Reshaping a minibinder against an SDR family oxidoreductase

A site built largely from loops and helices, with exposed backbone and charged side chains lying among nonpolar patches, poses a mixed chemical problem. A binder has to cover the nonpolar surfaces while offering partners to the polar groups it hides from water. The target here was an SDR family NAD(P)-dependent oxidoreductase from Actinomycetes, and the binder was a 69-residue miniprotein. Binding was never measured, and all structures and outcomes came from a structure prediction model.

Target sequence: MNGTESNVPAGGSGIAGSPPIPDEGLAGRRALVTGGSRGLGAAIVRRLAAAGATVFAAARSAPPEGSLPARFFTADLADPDGARQLAERVRDAVGGVDILIDNAGAGSAPADTLTRPLETWRSDLESNVLSAIRLDQELVPGMVERGSGVVVHVSSIASHLPQPGQAAYAAAKAALNSYSRSLAAEVGPAGVRVVCVLPGFIATPGAIAHHQKIADSQGVSLEEAQRGLATRLNVPMNRPGTPEDAAELVAFLVSERARWLTGSQFRVDGGILAQV

Starting binder: MLFDDDDDDEEFEAAARFMLRFPAVDIAFAESGLFDDLSEKQLDKFSKISIASRKYPDDPEKYLAYLKQ

The binder met the target through two helices and the long loop between them. Its first helix lay against target Ala109 to Asp112, its second faced target Ala209 to Ser217, and its loop reached target residues including Arg38, Tyr169 and Leu233. Each variant was made from the best design so far and compared with it. All substitutions were in the binder.

Variant 1. Val25Ile, Asp37Phe and Pro57Gly together were predicted to be deleterious. In the binder's loop, residue 25 moved from target Pro164 to Pro110, and Phe37 rested against target Arg38 and Ala106, which the aspartate had only grazed. Binder residue 57 had no lasting contact in either form. These contacts did not explain the decline, and the starting design was kept.

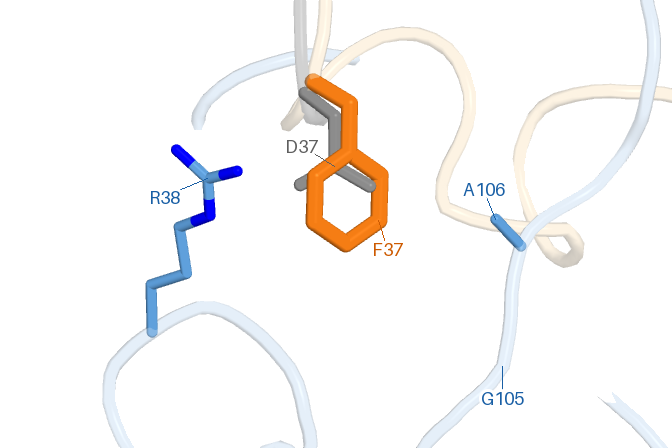
Asp37Phe beside target Arg38, Gly105 and Ala106, with the old side chain gray, the new one orange and target residues blue. The close-ups each come from a single predicted structure, whose polar contacts are dashed; the description keeps to bonds found in a majority of the models.

Variant 2. Ala14Tyr with Ala15Gly scored below the starting design. Both alanines, in the first helix, had lightly brushed target Pro110. The tyrosine formed a hydrogen bond to target Asp112, but the glycine made no consistent contact. Glycine tends to destabilize helices, which may have outweighed the new bond.

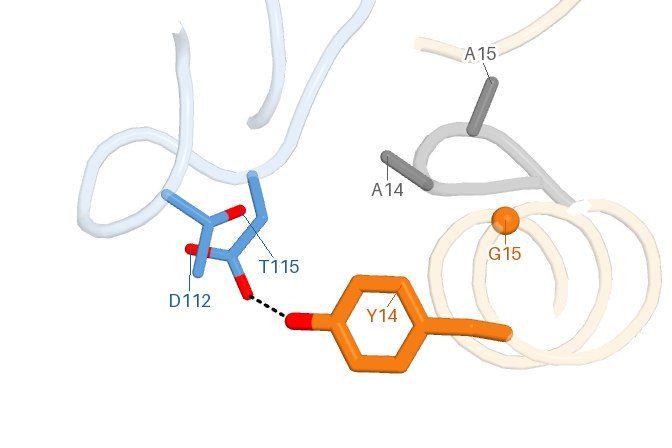
Ala14Tyr and Ala15Gly with target Asp112 and Thr115, the old binder overlaid on the new pose.

Variant 3. The predicted effect of Ala28Tyr and Phe35Arg, both in the loop, was negative. Tyrosine replaced a marginal contact with packing against target Ser108 to Pro110 and Gln166. Arginine left target Gly206 and His210, where the phenylalanine had sat, and hydrogen bonded to the backbone of target Gly107. Vacating that patch may have cost more than the new contacts returned.

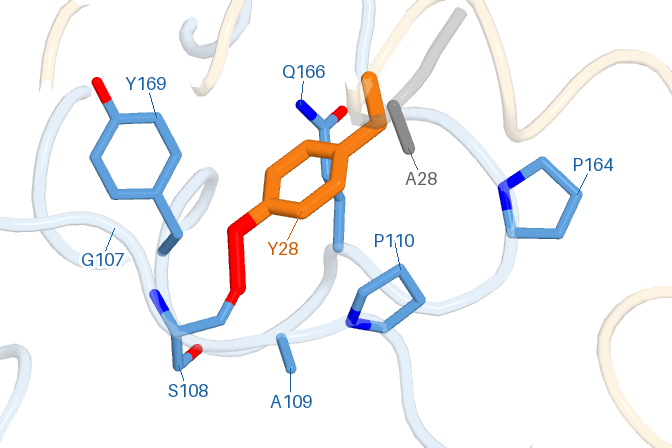
Ala28Tyr among target Ser108, Ala109, Pro110 and Gln166.

Variant 4. With Phe18Tyr, Ile27Gly and Asp36Glu, the design was less likely to bind, by the model. In the first helix, the tyrosine gained a hydrogen bond to the backbone of target Gly165 but lost target Pro110. In the loop, glutamate preserved the aspartate's contacts, whereas glycine gave up the isoleucine's packing against target Leu233. That loss was a plausible cause, though it was not isolated.

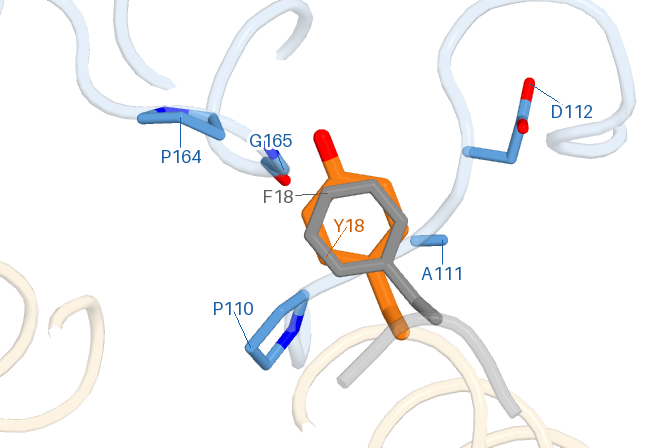
Phe18Tyr with target Pro110, Ala111, Asp112, Pro164 and Gly165.

Variant 5. Phe22Trp, Asp36Gln and Ser47Gln scored far below the starting design. The tryptophan stayed against target Pro164, and binder Gln47, in the second helix, hydrogen bonded to target His210 and Lys213. However, loop residue 36 lost its hydrogen bonds to target Arg38, Thr204 and Gly206, and the binder shifted on the target. Since glutamate had retained those bonds, a carboxylate probably helped to anchor the loop here.

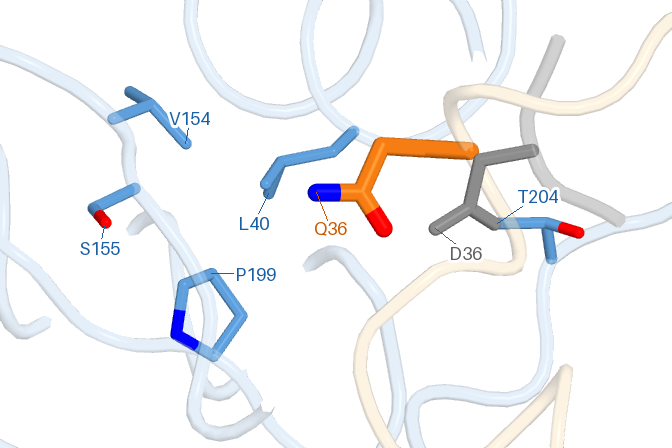
Asp36Gln with target Leu40, Val154, Ser155, Pro199 and Thr204, the old binder overlaid on the new pose.

Variant 6. Phe35Glu with Arg54Ile was predicted to be neutral. The glutamate occupied the phenylalanine's place against target Gly206 and His210 and also reached Ala207. In the second helix, isoleucine kept the contact with target Ile214 while removing a positive charge near target Arg232. Either both changes mattered little or their effects cancelled, and neither was adopted.

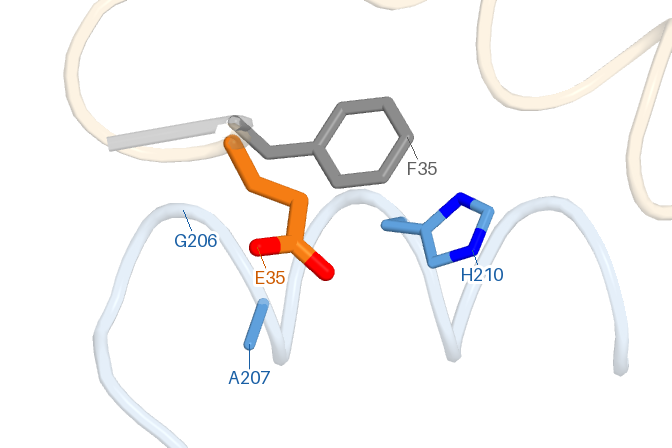
Phe35Glu beside target Gly206, Ala207 and His210.

Variant 7. Val25Ala with Lys41Glu was predicted to be beneficial. The alanine largely withdrew from target Pro164, and the backbone of neighboring binder Ala24 gained a hydrogen bond to target Arg232. Binder residue 41, in the second helix, had no persistent contact before or after. A smaller side chain may have let the loop settle differently, although the charge reversal could also have contributed. Both substitutions were carried forward.

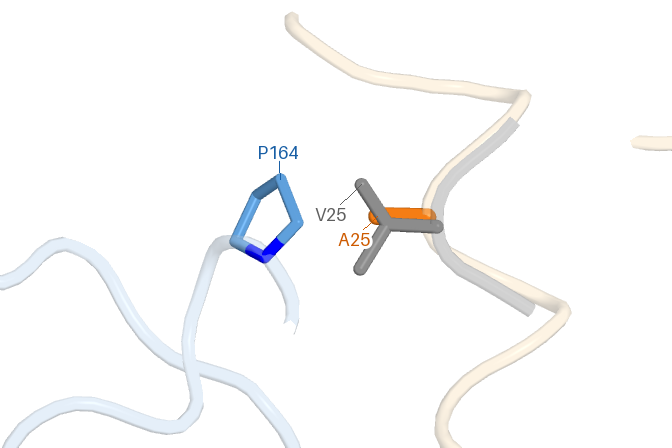
Val25Ala next to target Pro164.

Variant 8. The predicted effect of Ala24Ser and Ile51Phe was strongly negative. Loop residue 24 lost its backbone hydrogen bond to target Arg232. In the second helix, isoleucine had fitted against target Lys213, Ile214 and Ser217, whereas phenylalanine met Ser217 and Gln218. The rigid ring may have been too bulky for the space between the helices, but either substitution could have driven the drop.

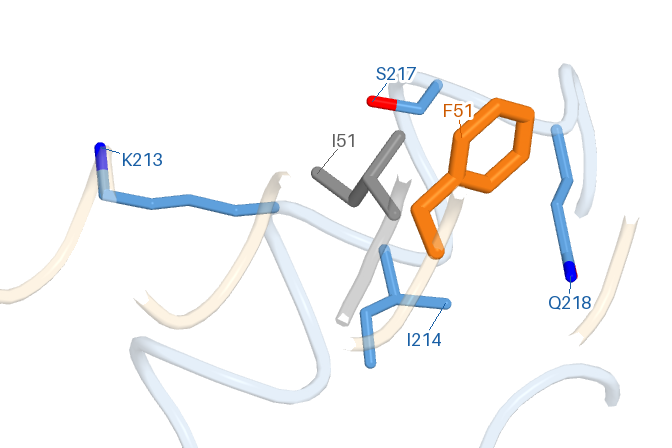
Ile51Phe with target Lys213, Ile214, Ser217 and Gln218.

Variant 9. Leu34Ser, Phe35Leu and Asp37Glu, all in the loop, scored about level with the best design so far. Serine exchanged packing against target Ser108 and Ala109 for a hydrogen bond to the backbone of target Gly107. Binder Leu35 still covered target Gly206 and His210, and the glutamate reached target Ala106. Elsewhere, new packing appeared while polar links to target Arg232 disappeared, perhaps an even trade. The substitutions were not kept.

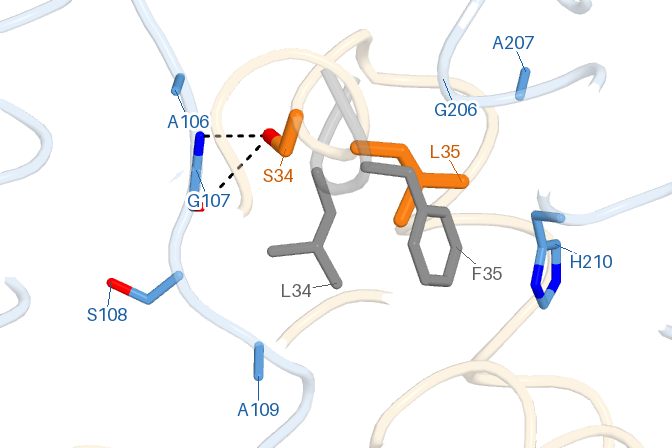
Phe35Leu and Leu34Ser with target Gly107, Ser108, Ala109, Gly206 and His210.

Variant 10. Phe29Gln and Phe35Met left the design less likely to bind, by the model. Methionine maintained the loop's contacts with target Gly206 and His210. Glutamine lost those that binder Phe29 had made with target Pro110 and His210, and only skimmed target Gln166. Aromatic rings stack well on proline and histidine, so position 29 seemed the likelier source of the decline.

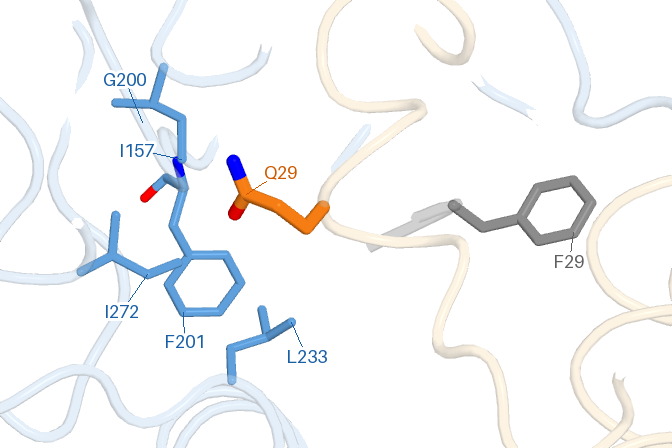
Phe29Gln with target Ile157, Gly200, Phe201 and Leu233, the old binder overlaid on the new pose.

Variant 11. Glu11Asp with Phe46Tyr had a neutral predicted effect and was not adopted. In the first helix, the shorter aspartate lost both the packing and the hydrogen bond that glutamate had made with target Ala109. In the second, tyrosine touched that same alanine, as phenylalanine had. The lost hydrogen bond therefore appeared dispensable, unless the tyrosine compensated for it.

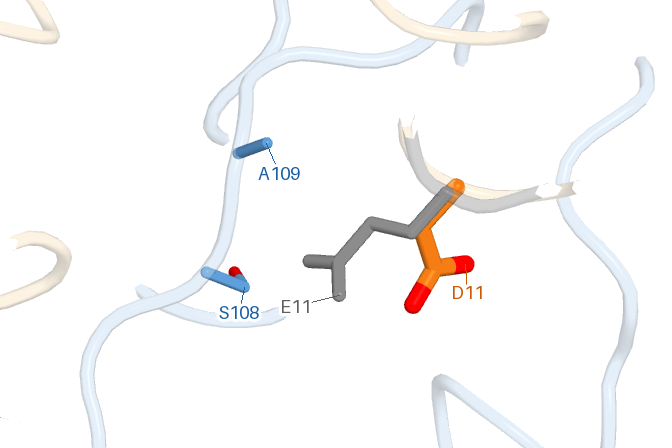
Glu11Asp near target Ser108 and Ala109.

Variant 12. Glu11Tyr, Ala15Leu and Ile27Glu scored above the best design so far. On the first helix, tyrosine lay against target Ala109 without the former hydrogen bond, and leucine turned a faint contact with target Pro110 into packing. In the loop, binder Glu27 kept the isoleucine's contacts with target Arg232 and Leu233, reached Leu229, and formed a salt bridge with Arg232, while binder Asp26 lost its own. Glutamate's short hydrocarbon stretch and charged tip plausibly suited an arginine flanked by leucines. The gain belonged to the three substitutions together, and all were carried forward.

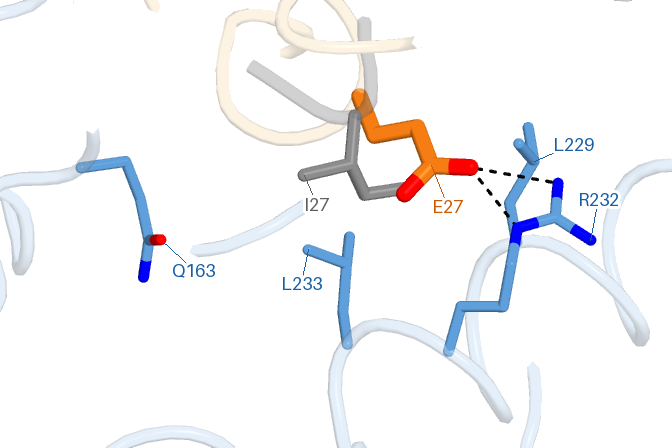
Ile27Glu with target Gln163, Leu229, Arg232 and Leu233.

Variant 13. Arg17Glu with Glu31Ala was predicted to be deleterious. Binder residue 17, in the first helix, formed no stable contact either way. In the loop, binder Glu31 had hydrogen bonded to target Ser156 and the backbone of Phe201 and Ile202, while lying along Pro199 and Gly200. Alanine offered only packing against target Phe201, so losing that polar network was the more probable cause.

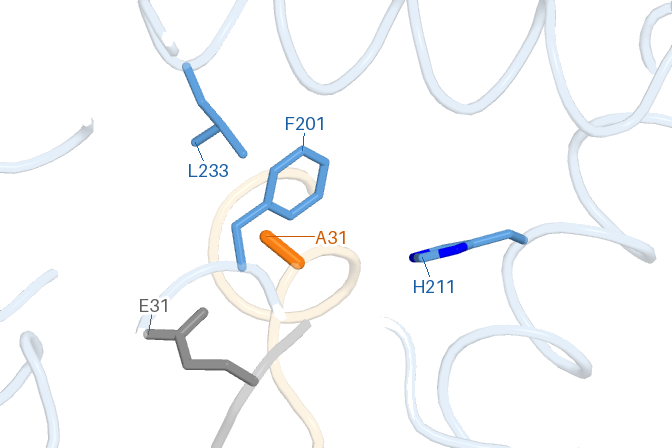
Glu31Ala with target Phe201, His211 and Leu233, the old binder overlaid on the new pose.

Variant 14. For Phe22Asn, Phe35Leu and Asp37Glu, the predicted effect was negative. Leucine still met target Gly206 and His210, though not Ala207, and glutamate preserved the aspartate's salt bridge with target Arg38. Asparagine lost the ring's packing against target Pro164, and binder Glu31 shed part of its network. The substitutions at 35 and 37 had been tolerated in variant 9, which pointed toward Phe22Asn, although the surrounding sequence differed.

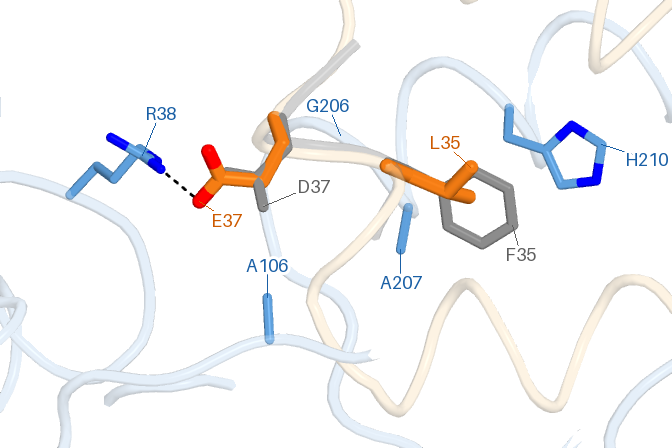
Phe35Leu and Asp37Glu with target Arg38, Ala106, Gly206, Ala207 and His210.

Variant 15. With Leu15Tyr and Ala30Leu, the design was about as likely to bind as before, by the model. Tyrosine took over the leucine's contact with target Pro110, and loop residue 30 moved from target Phe201 to Leu229 and Leu233. Meanwhile, binder Phe18 lost target Pro110 and binder Glu27 lost target Leu229. The larger side chains seemed mainly to redistribute contacts, and neither was retained.

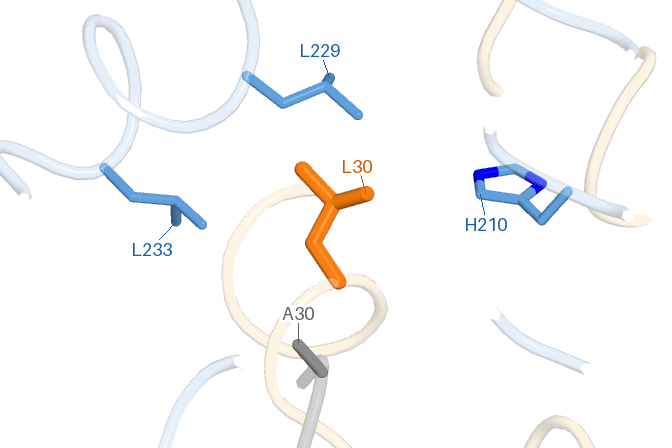
Ala30Leu with target His210, Leu229 and Leu233, the old binder overlaid on the new pose.

Variant 16. Glu27Ile with Leu34Ser scored below the best design so far. Isoleucine still lay against target Leu229, Arg232 and Leu233 but could not form the salt bridge. Serine again traded contact with target Ala109 for a hydrogen bond to the backbone of target Gly107. Because Leu34Ser had been part of a neutral variant, the missing charge at binder position 27 was the likelier explanation.

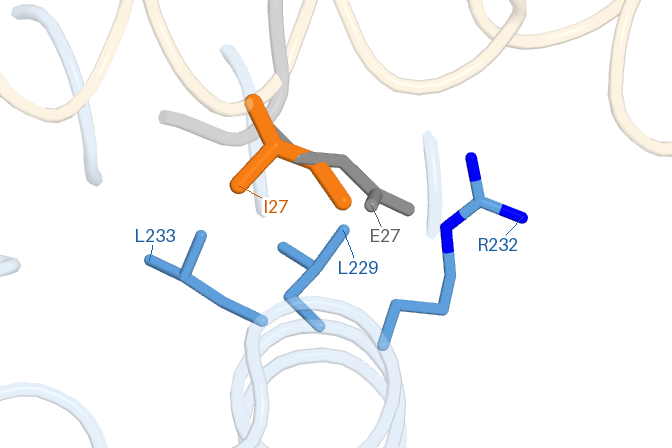
Glu27Ile beside target Leu229, Arg232 and Leu233.

The best design overall was variant 12, which carried Glu11Tyr, Ala15Leu, Val25Ala, Ile27Glu and Lys41Glu. It scored above the starting design, and its interface was predicted with confidence.

Final binder: MLFDDDDDDEYFEALARFMLRFPAADEAFAESGLFDDLSEEQLDKFSKISIASRKYPDDPEKYLAYLKQ

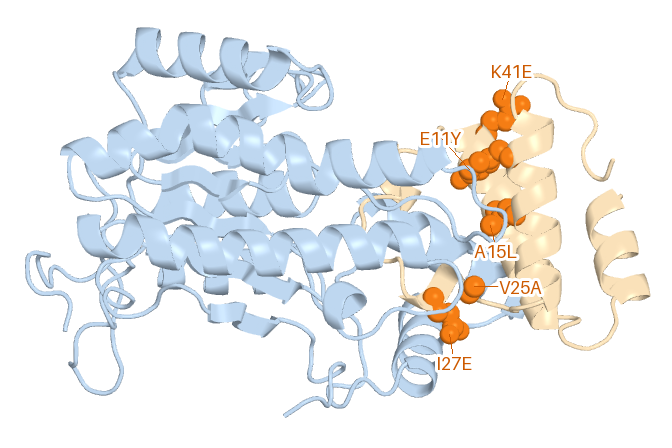
The final complex, with the target pale blue, the binder pale orange and side chains that differ from the start as orange spheres.

Every variant combined substitutions, so the preferences of single positions remained inferences. In the binder's loop, the predictions favored acidic side chains with specific partners: Glu27 at target Arg232, Glu31 at target Ser156 and the Phe201 backbone, and Asp36 at target Thr204 and Gly206. Around target Ala109, Pro110 and Pro164, they favored aromatic or nonpolar cover from binder Tyr11, Leu15, Phe18, Phe22 and Phe29, with a small residue at 25. Binder Ile51 suited the target helix around Ile214. Binder position 35 was more permissive, since leucine and glutamate both appeared in neutral variants while staying against target Gly206 and His210.

The predictions disfavored variants that put glycine at binder position 15 or 27, replaced the rings at 22 or 29 with polar amides, placed a bulky ring at 51, or removed the carboxylate at 27, 31 or 36. An extra hydrogen bond was often not enough. What they favored was nonpolar cover for the target's prolines, combined with well-placed carboxylates for its polar groups.